# Editing a nanobody against a bacterial acyl-CoA thioesterase

The starting design is a 117-residue nanobody that sits across a strand, a helix and the C-terminal end of its target, a bacterial acyl-CoA thioesterase. All structures and effects described here come from computation, and none from experiment.

Target sequence: MQNRKLVIQMELPIQAYDIDAMGIVSNLVYVRWFEDLRMEFLNATYSLTEMMKSNITPILMRTEVDYRKPLTIFDKPIGRCWLVESGNSSWEMAFEIKSGDKLYCKGIQKGCFFDLEKKKVTRIPQQLISAIDRLIEP

Starting nanobody: EVQLVESGGGLVQPGGSLRLSCAASGGTISDDRVGWFRQAPGKEREFVAAIFTSKGVTAYADSVKGRFTISADNSKNTAYLQMNSLKPEDTAVYYCAKMNNKRYTDWGQGTLVTVSS

Structure prediction before any mutation:
């Protein structure tokens, strides 16, 4: 399996309801942002809805979060994610959340691909690999 | 067919910055993917960055993440590549391209960026 050097980046708006009792972004919000970033990676390559029409879905198995600096309602963070390594049937994505030059959070999510008809772990979809190639090949 | 013209290339010292522009005519870049590629002497053309104009979502090669920023101004029909913290390894001819039917089919002529002390 080839590792793809594609980094998806987006702004992560902060809403009042994202703020916890201490006046900072709730820890759970970061995990939601990781999912948002992962969905945009798929939307740019092989969307979740297209994948599911082929009876395949990614399954999230592990999330690791390193909370470095707190964010407040006044911050305008940028999220980034990229595929770090994938095996025959597994995937791993890395995440960074930054504002300016400062790193506020980083993380890793790991999972596999699941065949909904056969009800078992399956190989990484070729459509995903091909779509990443088309985006980065001239 | 969209015509793309790159500008903003030049000579810059390591650690410096440049902003490249990609002006489009004969069609729009809104609702499309626009990308930047580069080709160093003796090397194959490689992906640098892309923007998905409908949501402003951007994508970057790992080698430039955190240093380069792609953007677009749809009112000016122009895409930009802000290049910061430039390294000698960034020396290349930079091309912008527009994707049609999931393939990059419209290309500019290129603009040369040289990073040297």
């Amino acid at each position: 399996m080839q590792n793809r050097k594609l980094v998806i980046q987006m702004e992560l708006p902060i809403q009042a309801y994202d703020i916890d009792a201490m006046g900072i972004v709730s820890n759970l919000v970061y995990v939601r942002w990781f999912e948002d970033l992962r969905m945009e990676f798929l939307n740019a390559t092989y969307s979740l809805t297209e994948m599911m029409k082929s009876n395949i879905t990614p399954i999230l198995m592990r999330t690791e979060v390193d909370y470095r600096k707190p964010l407040t309602i006044f911050d305008k963070p940028i999220g980034r994610c990229w595929l770090v390594e994938s095996g025959n049937s597994s995937w791993e994505m890395a995440f960074e959340i930054k504002s300016g030059d400062k790193l506020y959070c980083k993380g890793i999510q790991k999972g596999c691909f699941f065949d909904l008809e056969k009800k078992k772990v399956t190989r990484i979809p070729q459509q995903l690999i091909s779509a990443i190639d088309r985006l980065i090949e001239p | 067919e969209v015509q793309l013209v790159e500008s903003g290339g030049g000579l810059v010292q390591p650690g410096g910055s440049l902003r490249l522009s990609c002006a489009a005519s004969g069609g729009t870049i809104s609702d499309d993917r626009v990308g930047w590629f580069r080709q160093a002497p003796g090397k194959e053309r490689e992906f640098v960055a892309a923007i998905f104009t409908s949501k402003g979502v951007t994508a970057y090669a790992d080698s430039v993440k955190g240093r380069f920023t792609i953007s677009a101004d749809n009112s000016k029909n122009t895409a930009y590549l802000q290049m910061n913290s430039l390294k000698p390894e960034d020396t290349a001819v930079y091309y912008c391209a527009k994707m049609n039917n999931k393939r990059y089919t419209d290309w500019g002529q290129g603009t040369l960026v040289t990073v040297s002390s």

Residues are numbered sequentially along each chain, not by an antibody scheme. The nanobody's Thr58 and Tyr60 form backbone hydrogen bonds with the target strand at Gln9 and Val7. Along the helix, CDR2 residues Lys55 and Val57 meet target Glu40, while Arg33 of CDR1 hydrogen bonds to the backbone of target Ala44.

Near the target's C-terminus, Leu135 is surrounded by the nanobody's Phe52, Met99 and Tyr104. Framework residues Phe37, Arg45, Phe47 and Trp107 cover the rest of the target's tail, from Ile136 to Pro138. Each round edits the parent sequence, meaning the best design so far.

## Round 1: Val57Tyr and Tyr104Asn

With Val57Tyr and Tyr104Asn, predicted affinity decreases sharply. In the parent, Val57 rests against target Glu40, and Tyr104 lies on target Leu135 while hydrogen bonding to its backbone. The variant cannot be placed reliably, so its contacts are unknown. Crowding at 57 and loss of the ring at 104 are both plausible causes, and neither edit is kept.

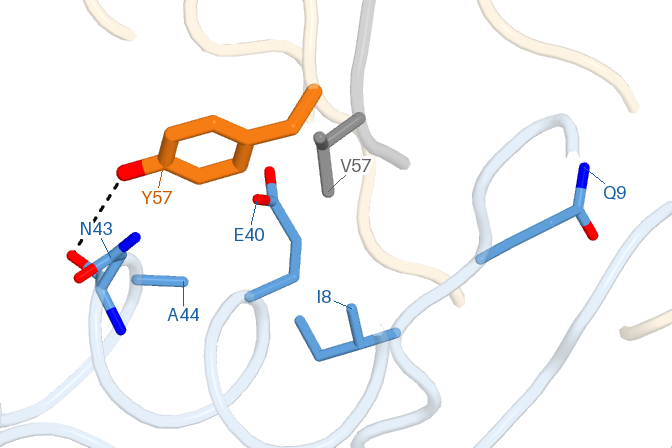
Val57Tyr near target Gln9, Glu40 and Ala44, with the old side chain gray, the new one orange and target residues blue. Each close-up shows one of several predicted models, with close polar atoms joined by dashes; a bond that most other predictions lack is treated as absent in the text.

## Round 2: Arg33Trp and Lys55Arg

The design carrying Arg33Trp and Lys55Arg is predicted to bind better and becomes the parent sequence. Position 33 trades its hydrogen bond for packing against target Ala44 and Leu135, a nonpolar surface that should suit an indole ring. Arg55 only grazes target Glu40 and Asn43, where lysine had a salt bridge to Glu40.

Elsewhere, nanobody Lys102 gains contact with target Arg134, and Phe52 loses contact with target Ala44. The tryptophan is an appealing explanation, but its effect is not isolated.

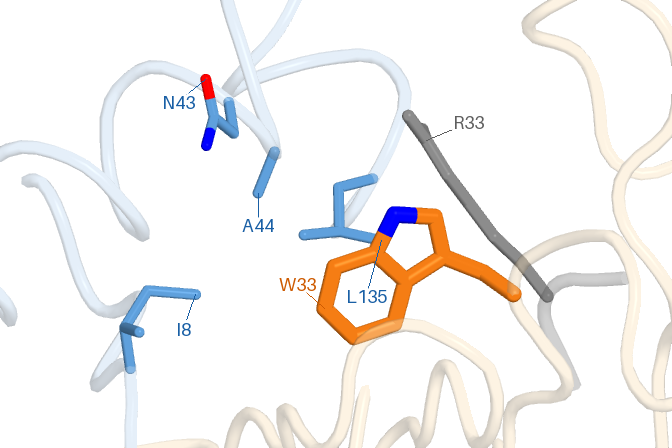
Arg33Trp beside target Ile8, Asn43, Ala44 and Leu135.

## Round 3: Arg55Lys and Tyr104Phe

Computed binding goes down steeply with Arg55Lys and Tyr104Phe, so the parent stands. No dependable arrangement of the complex emerges. Arg55 had only a marginal contact to lose, whereas phenylalanine lacks the hydroxyl with which Tyr104 can bond to the backbone of target Leu135. That bond is the likelier loss, though the paired edits leave this an inference.

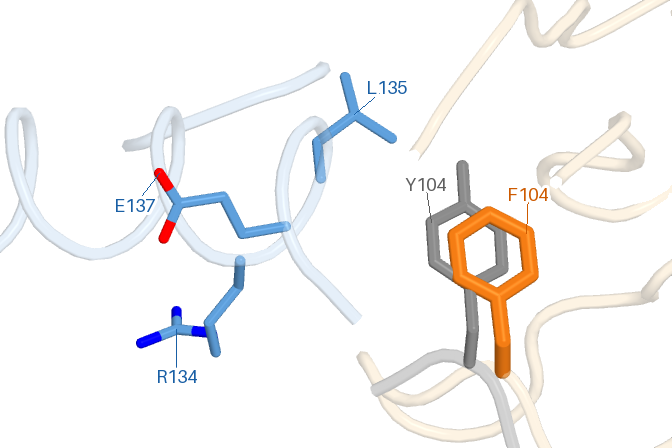
Tyr104Phe beside target Arg134, Leu135 and Glu137.

## Round 4: Ala50Pro and Lys102Asp

Ala50Pro and Lys102Asp make the nanobody much less likely to bind, by the model, and are dropped. In the parent, Ala50 brushes target Leu135, and Lys102 lies against target Arg134 with a backbone hydrogen bond, despite their like charges. Aspartate might seem a better partner for arginine, but the variant gives no trustworthy structure in which to check. Proline could distort the strand leading into CDR2 and mask any benefit.

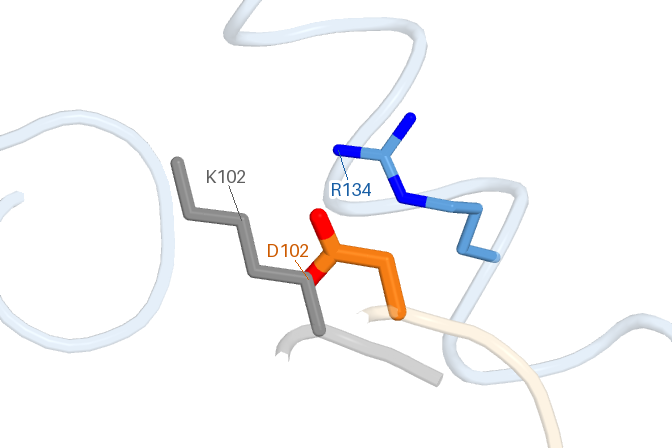
Lys102Asp next to target Arg134.

## Round 5: Gly56Leu and Tyr104Leu

After Gly56Leu and Tyr104Leu, the nanobody is predicted to bind far worse, and the parent is retained. Gly56 had sat at the edge of target Gln9 and Met10, and the model finds no convincing placement for the variant. Leucine at 104 cannot offer a side-chain hydrogen bond to target Leu135, and leucine at 56 may strain the loop. Either could contribute.

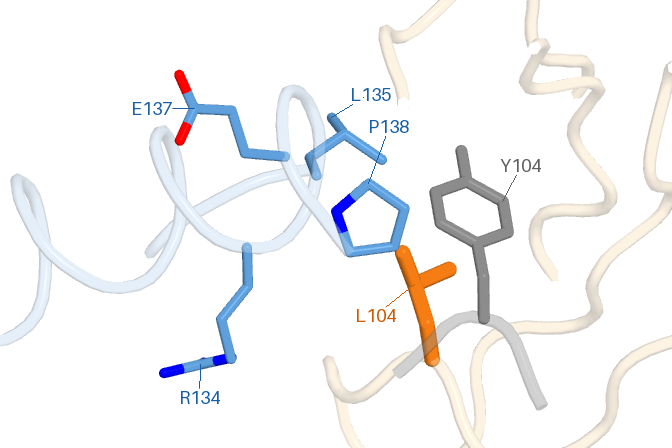
Tyr104Leu among target Arg134, Leu135, Glu137 and Pro138.

## Round 6: Thr58Gly

Predicted affinity increases with Thr58Gly alone, and the edit is carried forward. Threonine made two hydrogen bonds to the backbone of target Gln9, and glycine keeps only the one between the main chains. The contacts therefore do not explain the gain. Perhaps removing the side chain lets the two backbones settle together more comfortably.

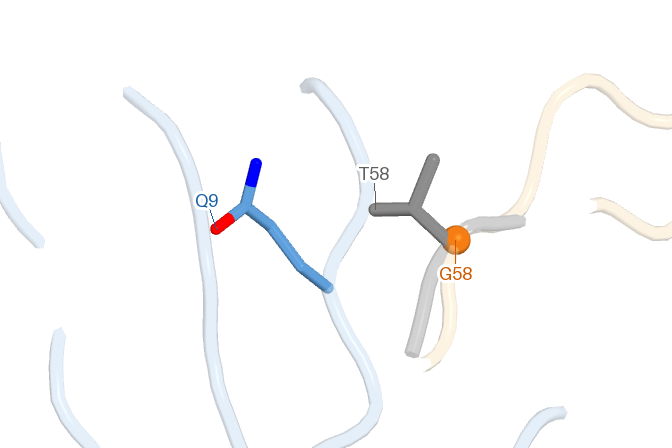
Thr58Gly opposite target Gln9.

## Round 7: Arg55Lys and Met99Arg

Computed binding goes up with Arg55Lys and Met99Arg, and both enter the parent sequence. Arg55, which by now has a salt bridge to target Glu40, gives way to a lysine with no lasting contact. Nanobody Lys102 also stops packing against target Arg134.

Arg99 lies against target Leu135 as methionine did, presumably using its long hydrocarbon stem. These contacts offer no clear reason for the improvement, and neither edit can claim it alone.

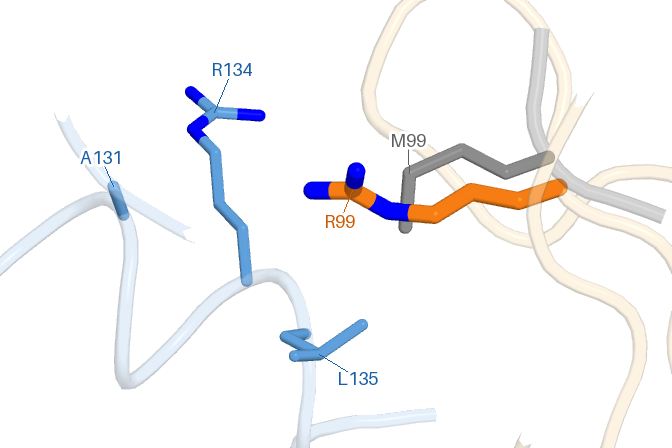
Met99Arg near target Ala131, Arg134 and Leu135.

## Round 8: Thr53Ala and Tyr104Trp

Thr53Ala with Tyr104Trp is more likely to bind, by the model, and the pair is kept. Position 53 has no persistent target contact before or after. Trp104 preserves the hydrogen bond to the backbone of target Leu135, although tyrosine's packing on that residue is gone. The indole NH can donate a bond much as a hydroxyl does, which suggests that a donor on a large ring suits this site. An indirect contribution from Ala53 remains possible.

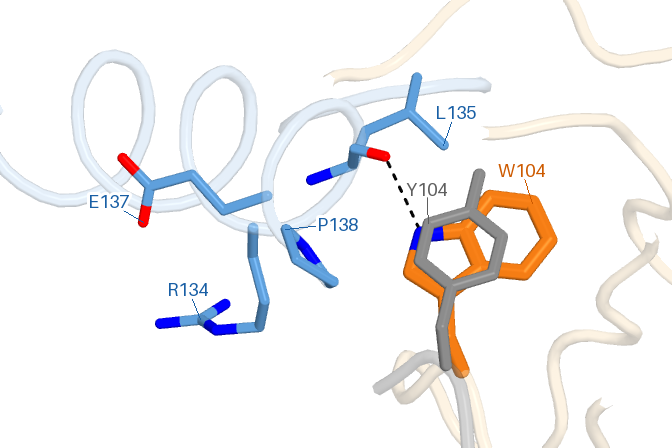
Tyr104Trp beside target Arg134, Leu135, Glu137 and Pro138.

## Round 9: Val57Met

Val57Met causes a large decrease in predicted affinity and is discarded. Both side chains rest against target Glu40, so no lost contact accounts for the drop. Compact, branched valine may fit the space or support the CDR2 backbone better than a longer residue. That reading also fits the tyrosine tried in round 1.

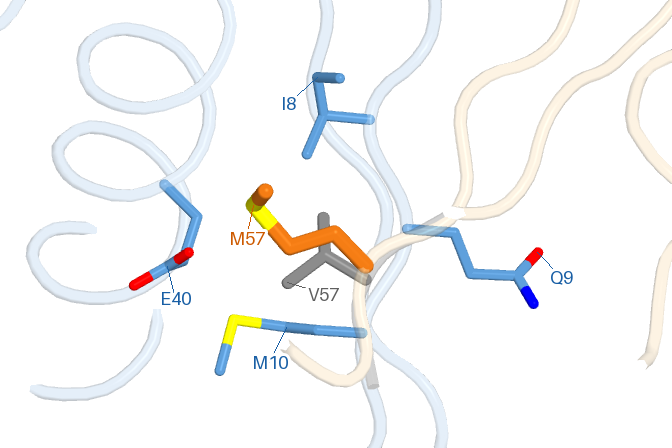
Val57Met near target Ile8, Gln9, Met10 and Glu40.

## Round 10: Thr28Ser and Lys55Arg

Thr28Ser and Lys55Arg leave computed binding essentially unchanged, and the parent stays. Neither residue at 28 engages the target. Arg55 forms a salt bridge with target Glu40, which the parent's lysine only skims. Such a bridge may gain little, because both charges give up some contact with water to form it.

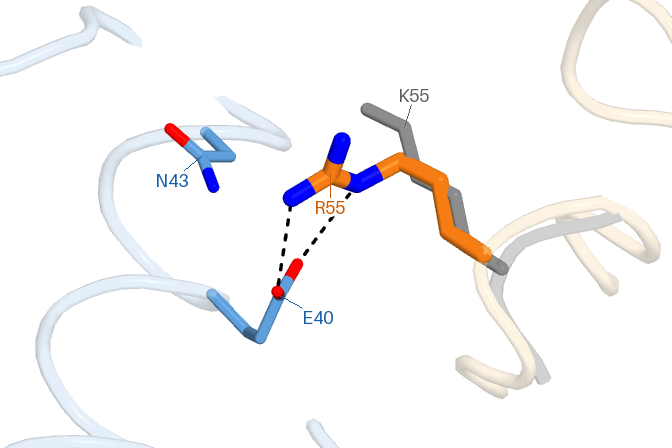
Lys55Arg beside target Glu40 and Asn43.

## Round 11: Gly58Ile and Arg99His

The variant with Gly58Ile and Arg99His is predicted to bind much worse and is set aside. Ile58 keeps the backbone bond to target Gln9, but His99 leaves target Leu135 and scarcely reaches Arg134. Nanobody Tyr60 also loses its packing on target Gln9, and Lys102 loses a salt bridge that it makes to target Glu50 in the parent. Bulk at 58, shorter reach at 99, or both may shift the interface.

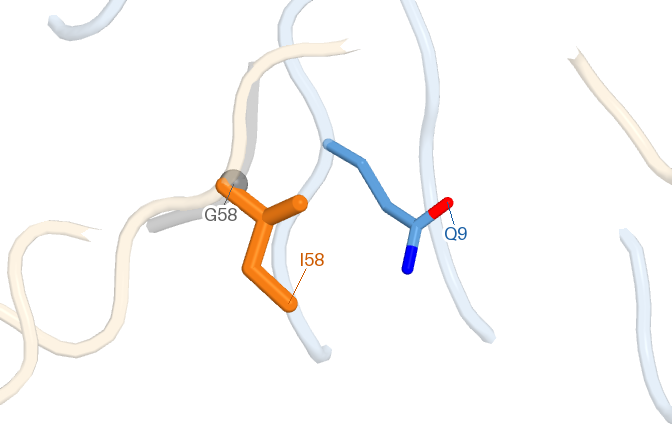
Gly58Ile opposite target Gln9.

## Round 12: Ile29Val and Lys55Arg

Predicted affinity holds about level with Ile29Val and Lys55Arg, so neither is adopted. Position 29 makes no stable target contact in either form, and Arg55 again bridges to target Glu40. As in round 10, the added charge pair brings no evident advantage.

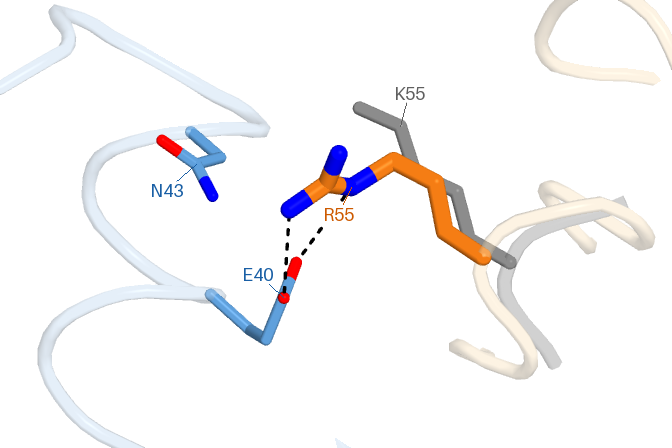
Lys55Arg with target Glu40 and Asn43.

## Round 13: Gly58Ser and Arg99Lys

With Gly58Ser and Arg99Lys, computed binding goes down, and the parent remains. Lys99 still lies against target Leu135, while Ser58 keeps the main-chain bond to target Gln9 and adds a second hydrogen bond, as threonine did. The result agrees with the preference for glycine in round 6, although lysine may also be an imperfect substitute for arginine.

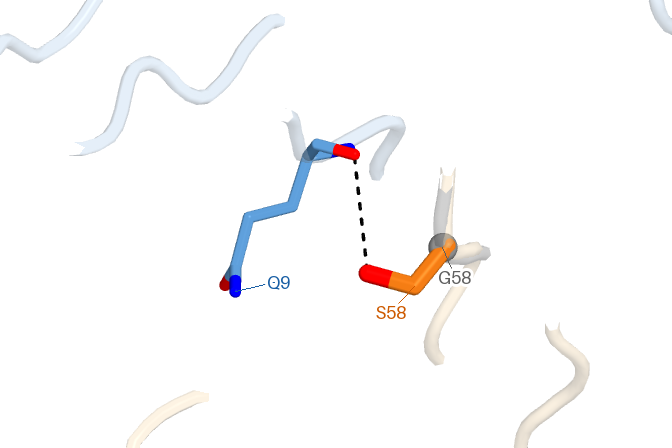
Gly58Ser opposite target Gln9.

## Round 14: Gly56Leu and Ala59Trp

Gly56Leu and Ala59Trp leave the design far less likely to bind, by the model, and are rejected. Leu56, like glycine, hardly meets target Gln9 and Met10. Where Ala59 just skimmed the target strand, Trp59 contacts target Leu6, Ile8, Phe41, Ala44, Thr45 and Leu135. Nanobody Phe47 and Val57 also gain packing on target Leu6 and Ile8, respectively.

The richer contacts do not explain the loss. Tryptophan may be too bulky beside the paired backbones, or the loop may need glycine at 56, which round 5 also replaced.

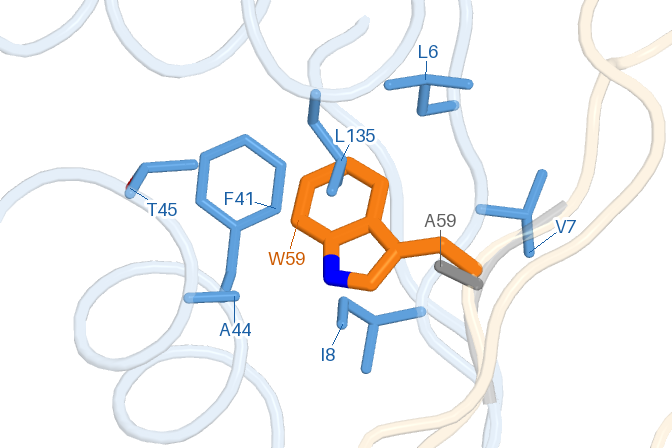
Ala59Trp among target Leu6, Ile8, Phe41, Ala44, Thr45 and Leu135.

## Round 15: Arg99Asp and Trp104Tyr

Predicted affinity decreases greatly with Arg99Asp and Trp104Tyr, and the parent is unchanged. Asp99 exchanges packing on target Leu135 for a salt bridge with target Arg134, while Tyr104 maintains the bond to the Leu135 backbone. Since tyrosine served in earlier parents, suspicion falls on the short, charged aspartate beside a nonpolar residue, but losing tryptophan may cost something too.

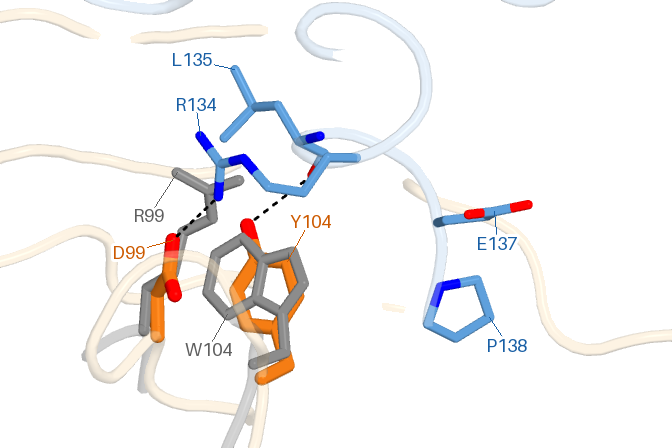
Trp104Tyr and Arg99Asp near target Arg134, Leu135, Glu137 and Pro138.

## The final design

The best design is the one from round 8. It carries Arg33Trp, Thr53Ala, Thr58Gly, Met99Arg and Tyr104Trp, with position 55 back at lysine. It is predicted to bind far better than the start, and its interface is modelled with confidence.

Final nanobody: EVQLVESGGGLVQPGGSLRLSCAASGGTISDDWVGWFRQAPGKEREFVAAIFASKGVGAYADSVKGRFTISADNSKNTAYLQMNSLKPEDTAVYYCAKRNNKRWTDWGQGTLVTVSS

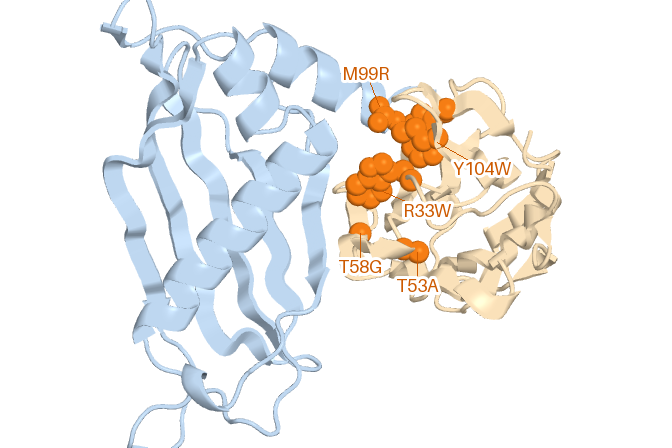
The final complex, with the target pale blue, the nanobody pale orange and side chains that differ from the start as orange spheres.

## What this target wants from a binder

The predictions favor a binder that surrounds target Leu135. That means tryptophan at 33, which also covers target Ala44, a long side chain such as arginine at 99, and an aromatic hydrogen-bond donor at 104. Framework Phe37, Arg45, Phe47 and Trp107 hold the target's tail, and Lys102 pairs with target Glu50.

Along the target strand, the predictions favor backbone bonds from binder positions 58 and 60 to Gln9 and Val7, with small residues nearby. Single edits support Gly58 and Val57, while the case for Gly56 and Ala59 rests on paired edits. Lysine and arginine serve about equally at 55.

The modelled results argue against added bulk from 56 to 59, short polar residues at 99, losing the ring or donor at 104, and combining Pro50 with Asp102. An extra hydrogen bond, salt bridge or patch of packing does not by itself ensure better predicted binding.